User: The target is the double-stranded RNA-binding domain of ribonuclease 3 from Leptospira borgpetersenii serovar Hardjo-bovis, and the binder is a nanobody.

Target: DYKTQLQEYSQKHFKTLPVYRMKGESGPDHSKMFQVSVRIRDQWEASGYGASKKIAEQNAAKELYIRIRR

Starting nanobody: QVQLVESGGGLVQAGGSLTLSCVASGRTFDIAAMGWFRQAPGKEREFVAAIILVNGSTNYADSVKGRFTISRDDAKNTVYLQMNSLKPEETAVYYCAALRLLGRVTDPSKVDYWGQGTQVTVSS

Predicted complex (target, then binder):
């Protein structure tokens, strides 16, 4: 999964772990959308969104992993 | 960082229609939601409509539901506000808004970037 891929890439290339932070949420209780950011050092950051915090984290990791590999 | 440019305002007869556009430029990858607020002379800036960019979910002020539609062009950093059946009391400057954080999209204090505004005048 993308959290694992991002973690391995970050440890190998930056010698640090990605940091995830809850940024916000929106919508009614039965249909919440969560926003999570992931950051590596002070250089890389992306947001991800999902119906749970766990899903939002995976999507944030995906977004950052794709961006870093460019 | 982010610039918002509105267009499409103008003079229209009561009952008429207008479409507003807002183009976002700059560092737009951090924007979670975009929307529209309006401010009539002597009044506070009030929420009109918003769209969550990742999934297209929309939110409308009660006073405009059924008459206004917010939409987004997925290929561009542009949102639209289609305004139908316009009333004279909807005369105002309409501002495009962008928010970096999900949350209360109806709260103007949570807006990170504002456009310069476009005048809409509805004559009776």
């Amino acid at each position: 999964d993308y959290k694992t891929q991002l973690q391995e890439y970050s440890q190998k290339h930056f010698k640090t772990l990605p940091v995830y932070r809850m940024k916000g949420e929106s919508g009614p209780d039965h249909s919440k959308m969560f926003q999570v950011s992931v950051r590596i050092r002070d250089q890389w950051e992306a947001s991800g969104y999902g119906a749970s915090k766990k899903i939002a984290e995976q999507n944030a990791a995906k977004e950052l992993y794709i961006r870093i590999r460019r | 960082q982010v610039q918002l440019v509105e267009s499409g305002g103008g003079l229209v007869q009561a009952g008429g229609s207008l479409t507003l556009s807002c183009v976002a430029s700059g560092r737009t990858f951090d924007i979670a939601a975009m929307g529209w607020f309006r401010q009539a002379p002597g009044k506070e800036r009030e929420f009109v409509a918003a769209i969550i960019l990742v999934n297209g979910s929309t939110n409308y002020a009660d006073s405009v539901k059924g008459r206004f539609t917010i939409s987004r062009d997925d290929a561009k950093n542009t949102v639209y506000l289609q305004m139908n059946s316009l009333k004279p009391e909807e005369t105002a400057v309409y501002y495009c808004a962008a928010l970096r954080l999900l949350g209360r999209v109806t709260d103007p204090s949570k807006v990170d970037y504002w456009g310069q505004g476009t005048q809409v005048t509805v004559s009776s």

Where is the site?

Reply: It lies mainly on the target's beta strands, with adjoining loop and helix residues. Numbering runs sequentially along each chain, without an antibody scheme. Every structure and binding effect here is computed, however plausible, and none is measured.

User: What does the nanobody mutation p.Asn55Ile do in CDR2?

Reply: It underperforms the starting design in silico and is dropped. Neither version docks reliably, so contacts cannot explain why.

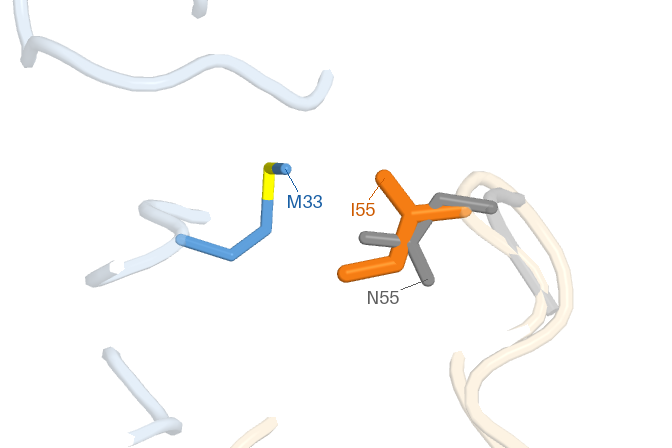
The p.Asn55Ile mutation near target Met33, with the old side chain gray, the new one orange and target residues blue. Each close-up shows one of several predicted models, with close polar atoms joined by dashes; some don't hold up in repeat predictions, and the text doesn't count them.

User: What about a positive charge there, p.Asn55Lys?

Reply: This is computed to be unfavorable. The binding pose remains uncertain, and Asn55 stays.

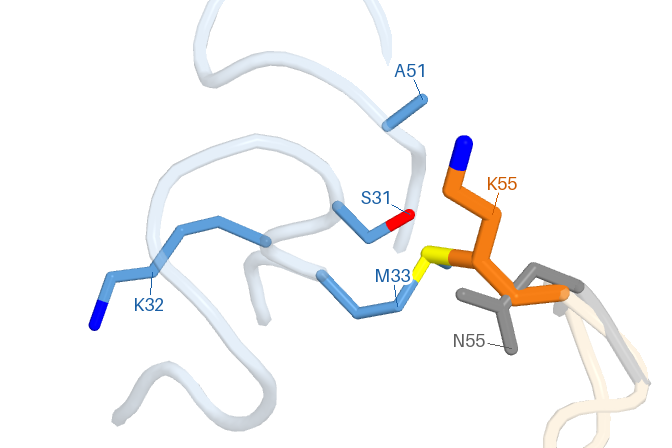
The p.Asn55Lys mutation near target Ser31, Lys32, Met33 and Ala51, with the old binder overlaid on the new pose.

User: And p.Val54Phe, next door?

Reply: The aromatic ring is predicted to destabilize the complex, so Val54 remains. There is still no trustworthy pose to interpret.

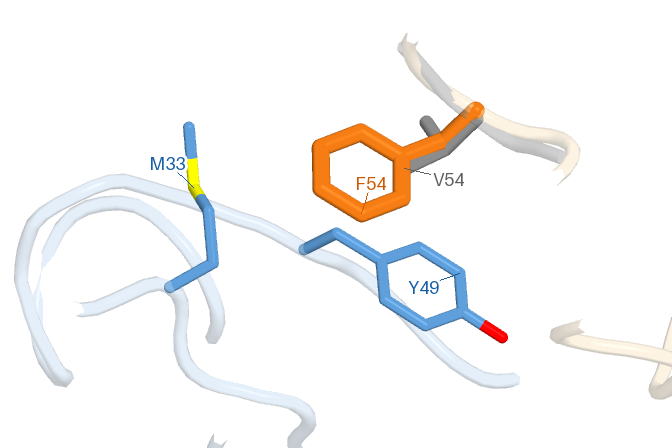
The p.Val54Phe mutation near target Met33 and Tyr49.

User: How does p.Phe29Glu fare in CDR1?

Reply: It outperforms the start in silico and becomes the current lead. A credible pose emerges, with Glu29 resting against the target's helical Arg67. Their opposite charges may help, although no salt bridge between them is modelled.

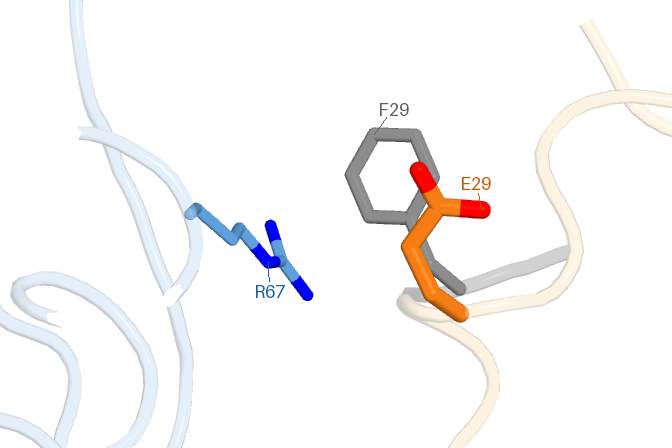
The p.Phe29Glu mutation near target Arg67.

User: What comes of p.Leu102Ile in CDR3?

Reply: It is predicted to stabilize the complex and is kept. Like leucine, Ile102 lies against target Glu25, Ser26, Met33, Gln35 and Tyr49, and its backbone hydrogen-bonds to Gln35. Contact with target Gly24 disappears, as does a backbone hydrogen bond from binder Gly103 to Glu25. Those losses don't explain a gain; perhaps the beta-branched shape fits the strands better.

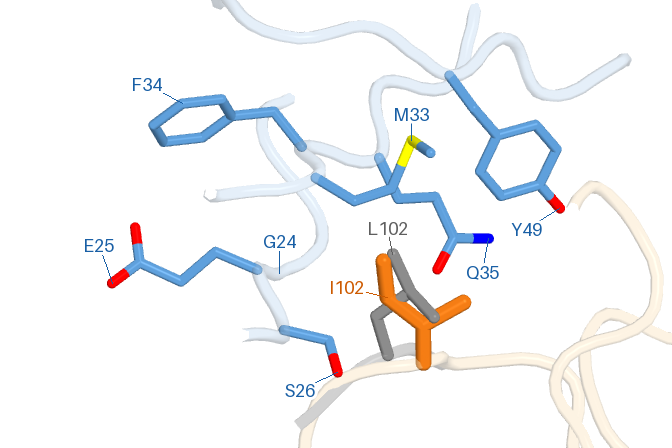
The p.Leu102Ile mutation among target Gly24, Glu25, Ser26, Met33, Gln35 and Tyr49.

User: And its neighbor, p.Leu101Ser?

Reply: Serine is computed to be favorable and joins the current lead. Leucine leaned on target Lys23, whereas serine hydrogen-bonds to that residue's backbone. Binder Arg100 gains a salt bridge with target Glu45, while approaching the like-charged Lys23. Binder Ile102 now reaches target Gly24, and binder Ala32 leaves target Tyr49. A small polar residue may let the loop settle closer.

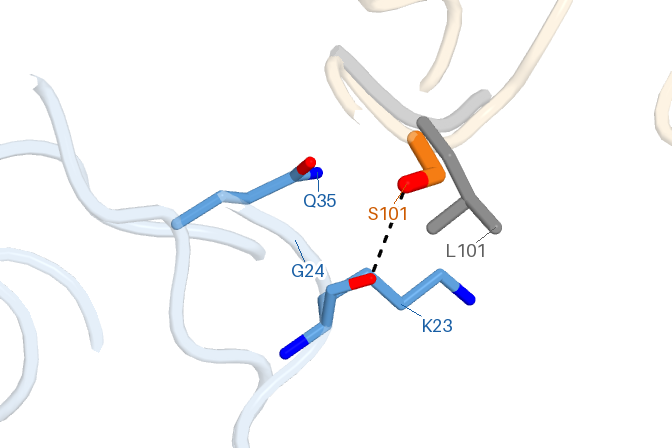
The p.Leu101Ser mutation beside target Lys23, Gly24 and Gln35.

User: What happens with p.Ser101Met?

Reply: It underperforms in silico, so serine stays. Methionine touches target Lys23 without the hydrogen bond, and binder Arg100 loses its salt bridge to target Glu45. As with leucine, a bulky nonpolar chain seems ill suited here.

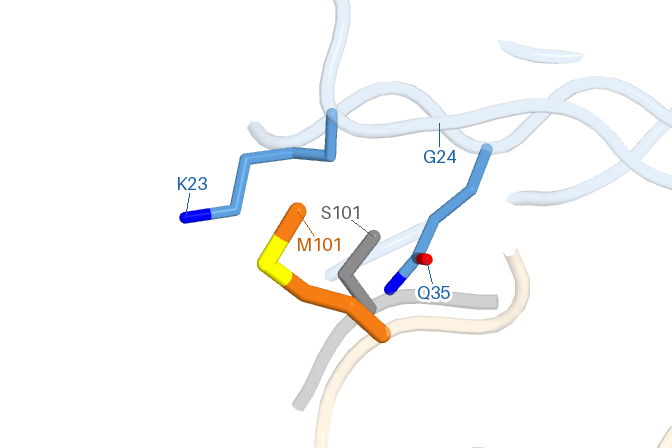
The p.Ser101Met mutation beside target Lys23, Gly24 and Gln35.

User: Back in CDR1, what does p.Asp30Leu do?

Reply: This mutation is predicted to stabilize the complex and carries forward. Aspartate formed a salt bridge with target Arg67; leucine instead nestles against target Glu45. Exposed salt bridges often contribute little, and removing a negative charge near Glu45 may also help.

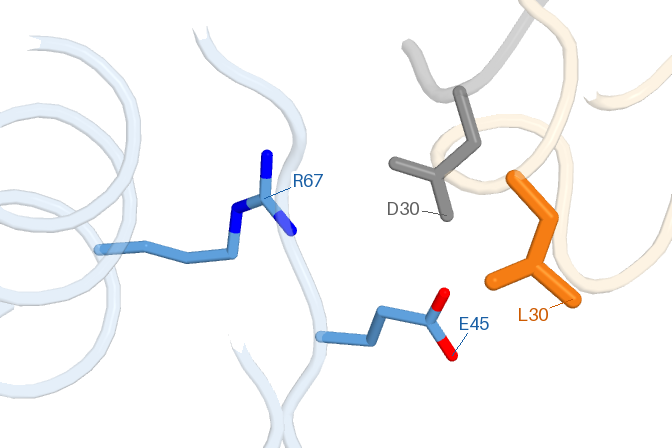
The p.Asp30Leu mutation with target Glu45 and Arg67.

User: How does p.Ser101Arg compare?

Reply: It is computed to be unfavorable, leaving the current lead unchanged. Arginine preserves the hydrogen bond to the target's Lys23 backbone, but presses a positive charge close to that lysine, which probably repels it.

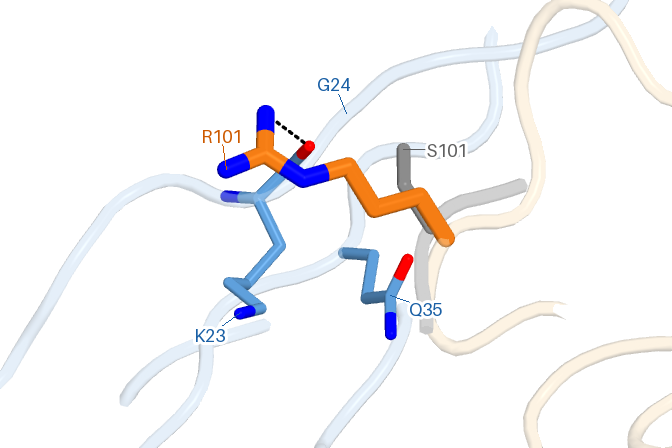
The p.Ser101Arg mutation beside target Lys23, Gly24 and Gln35.

User: And p.Leu30Arg?

Reply: Arginine underperforms leucine in silico and is discarded. Despite their opposite charges, it only grazes target Glu45, and binder Arg100 loses its salt bridge to that residue. Position 30 apparently benefits more from packing than from charge.

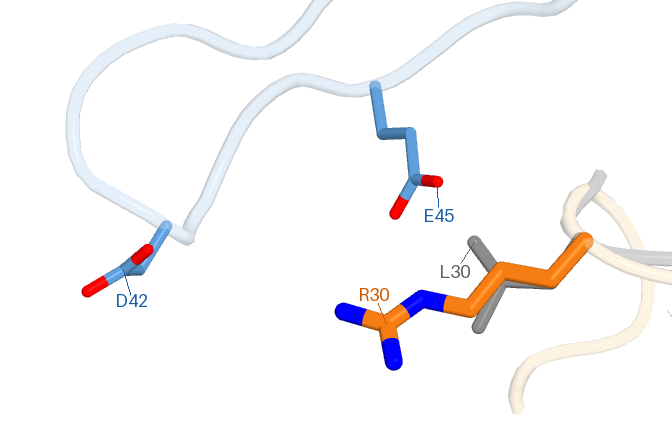
The p.Leu30Arg mutation near target Asp42 and Glu45.

User: What does the round with p.Gly103Ser show?

Reply: The mutation is computed to be favorable and enters the current lead. Glycine scarcely met target Glu25, while serine hydrogen-bonds to its backbone. That bond, and perhaps a less flexible CDR3, could account for the gain.

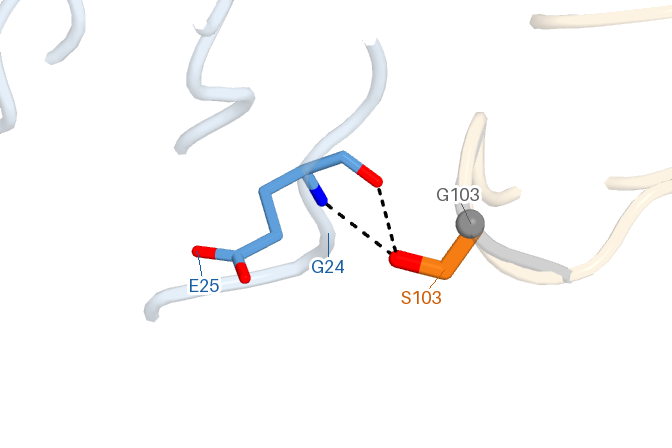
The p.Gly103Ser mutation beside target Gly24 and Glu25.

User: What about p.Val54Leu in CDR2?

Reply: It is predicted to destabilize the complex severely, so valine stays. Both residues sit against target Met33 and Tyr49, so the contacts don't explain the drop. Since phenylalanine also fared worse, though without a reliable pose, room may be limited.

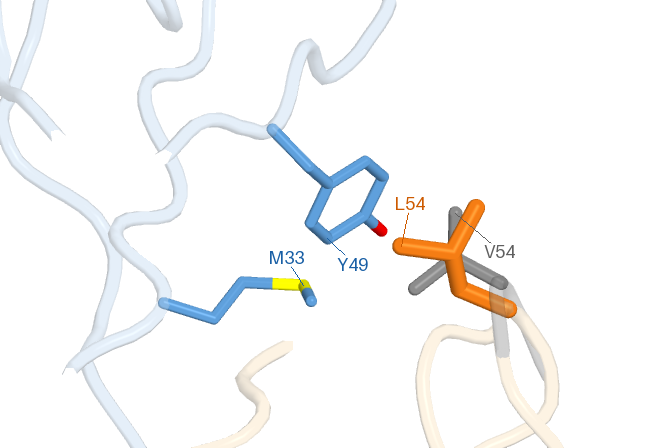
The p.Val54Leu mutation against target Met33 and Tyr49.

User: How does p.Ser101Asn do?

Reply: It underperforms in silico and is not kept. Asparagine retains the hydrogen bond to the target's Lys23 backbone but loses the packing that serine has against Lys23 in the current lead. Binder Asn55 picks up contact with target Met33. The hydrogen bond alone appears insufficient.

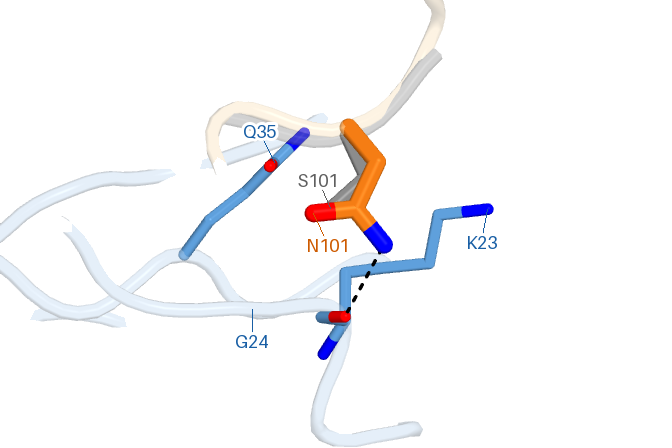
The p.Ser101Asn mutation beside target Lys23, Gly24 and Gln35.

User: And p.Arg100Ser, also in CDR3?

Reply: It is computed to be roughly neutral, and Arg100 stays. Serine gives up the salt bridge with target Glu45, but replaces the like-charge encounter with target Lys23 with a hydrogen bond. These effects may cancel. The backbone hydrogen bond to target Gln35 survives.

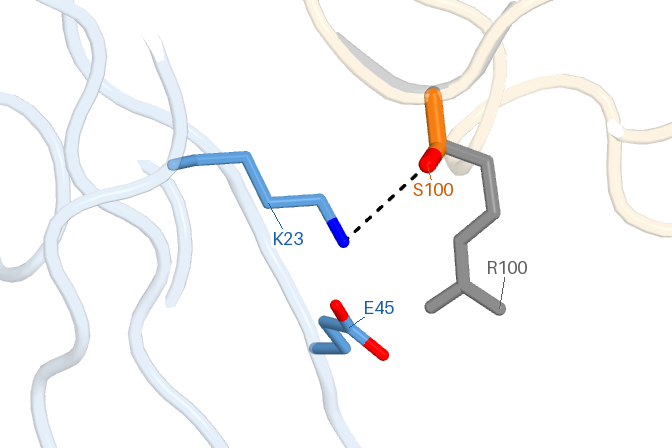
The p.Arg100Ser mutation with target Lys23 and Glu45.

User: What if the side chain goes altogether, with p.Ser101Gly?

Reply: That is predicted to destabilize the complex, so it is set aside. Glycine loses both the bond and the packing with target Lys23 and merely brushes target Gln35, although binder Asn55 gains contact with target Met33. Smallness alone seems not to be enough.

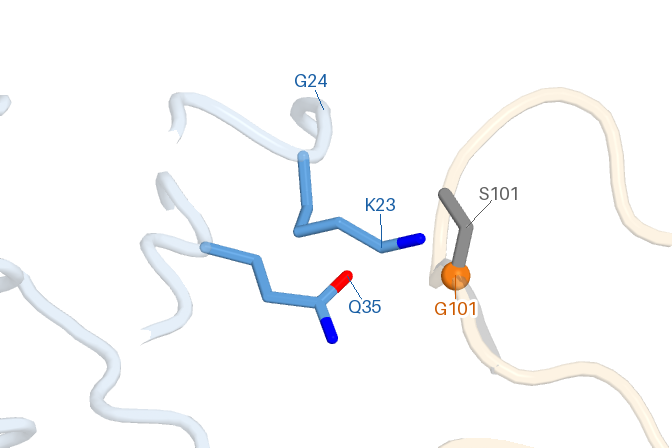
The p.Ser101Gly mutation beside target Lys23, Gly24 and Gln35.

User: And a negative charge there, p.Ser101Glu?

Reply: Glutamate is computed to be strongly unfavorable, and serine remains. It lies against target Lys23 but forms no salt bridge and loses the hydrogen bond to the backbone. An unpaired charge at the interface may be costly.

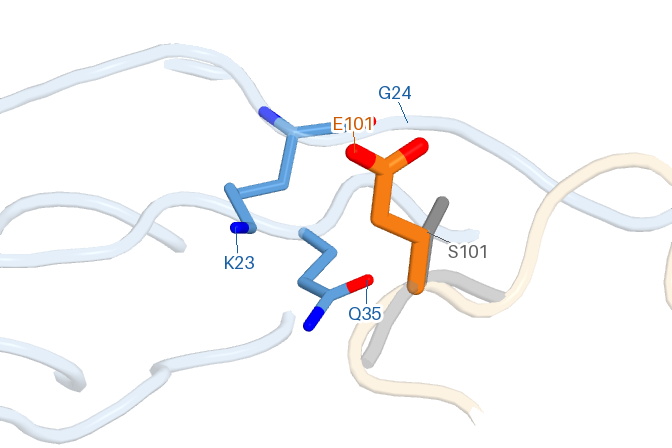
The p.Ser101Glu mutation beside target Lys23, Gly24 and Gln35.

User: Which design is best overall?

Reply: The one carrying p.Phe29Glu+p.Asp30Leu+p.Leu101Ser+p.Leu102Ile+p.Gly103Ser. It far outperforms the start in silico, and its interface is predicted with confidence.

Final nanobody: QVQLVESGGGLVQAGGSLTLSCVASGRTELIAAMGWFRQAPGKEREFVAAIILVNGSTNYADSVKGRFTISRDDAKNTVYLQMNSLKPEETAVYYCAALRSISRVTDPSKVDYWGQGTQVTVSS

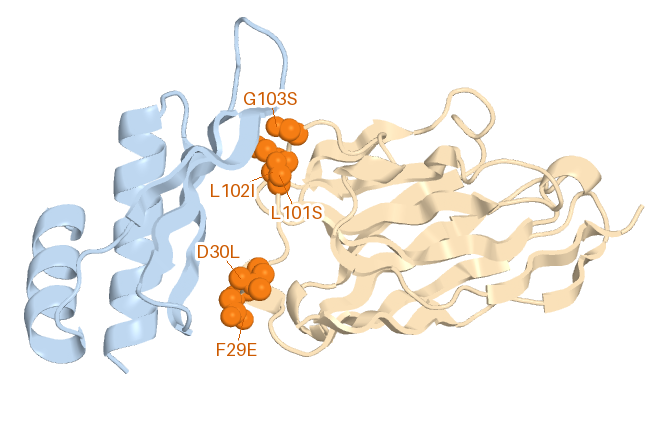
The final complex, with the target pale blue, the binder pale orange and side chains that differ from the start as orange spheres.

User: So what does this target want from a binder?

Reply: The predictions favor a CDR3 fitted closely to the target's strands. Binder Ile102 provides the broadest contact, spanning target Gly24 to Ser26, Met33, Gln35 and Tyr49. Small hydroxyl side chains flank it, with Ser101 and Ser103 bonding to the backbones of target Lys23 and Glu25. Binder positions 100 and 102 both bond to target Gln35 through their own backbones, and 100 accepts arginine or serine.

Around that core, the predictions favor compact Val54 against target Met33 and Tyr49, acidic Glu29 beside target Arg67, and nonpolar Leu30 on target Glu45. Binder Arg27, never varied, bonds to the target's Gln43 backbone.

They disfavor larger residues at binder position 54, isoleucine or lysine at 55 (judged without a reliable pose), aspartate or arginine at 30, and every tested alternative to serine at 101, especially glutamate.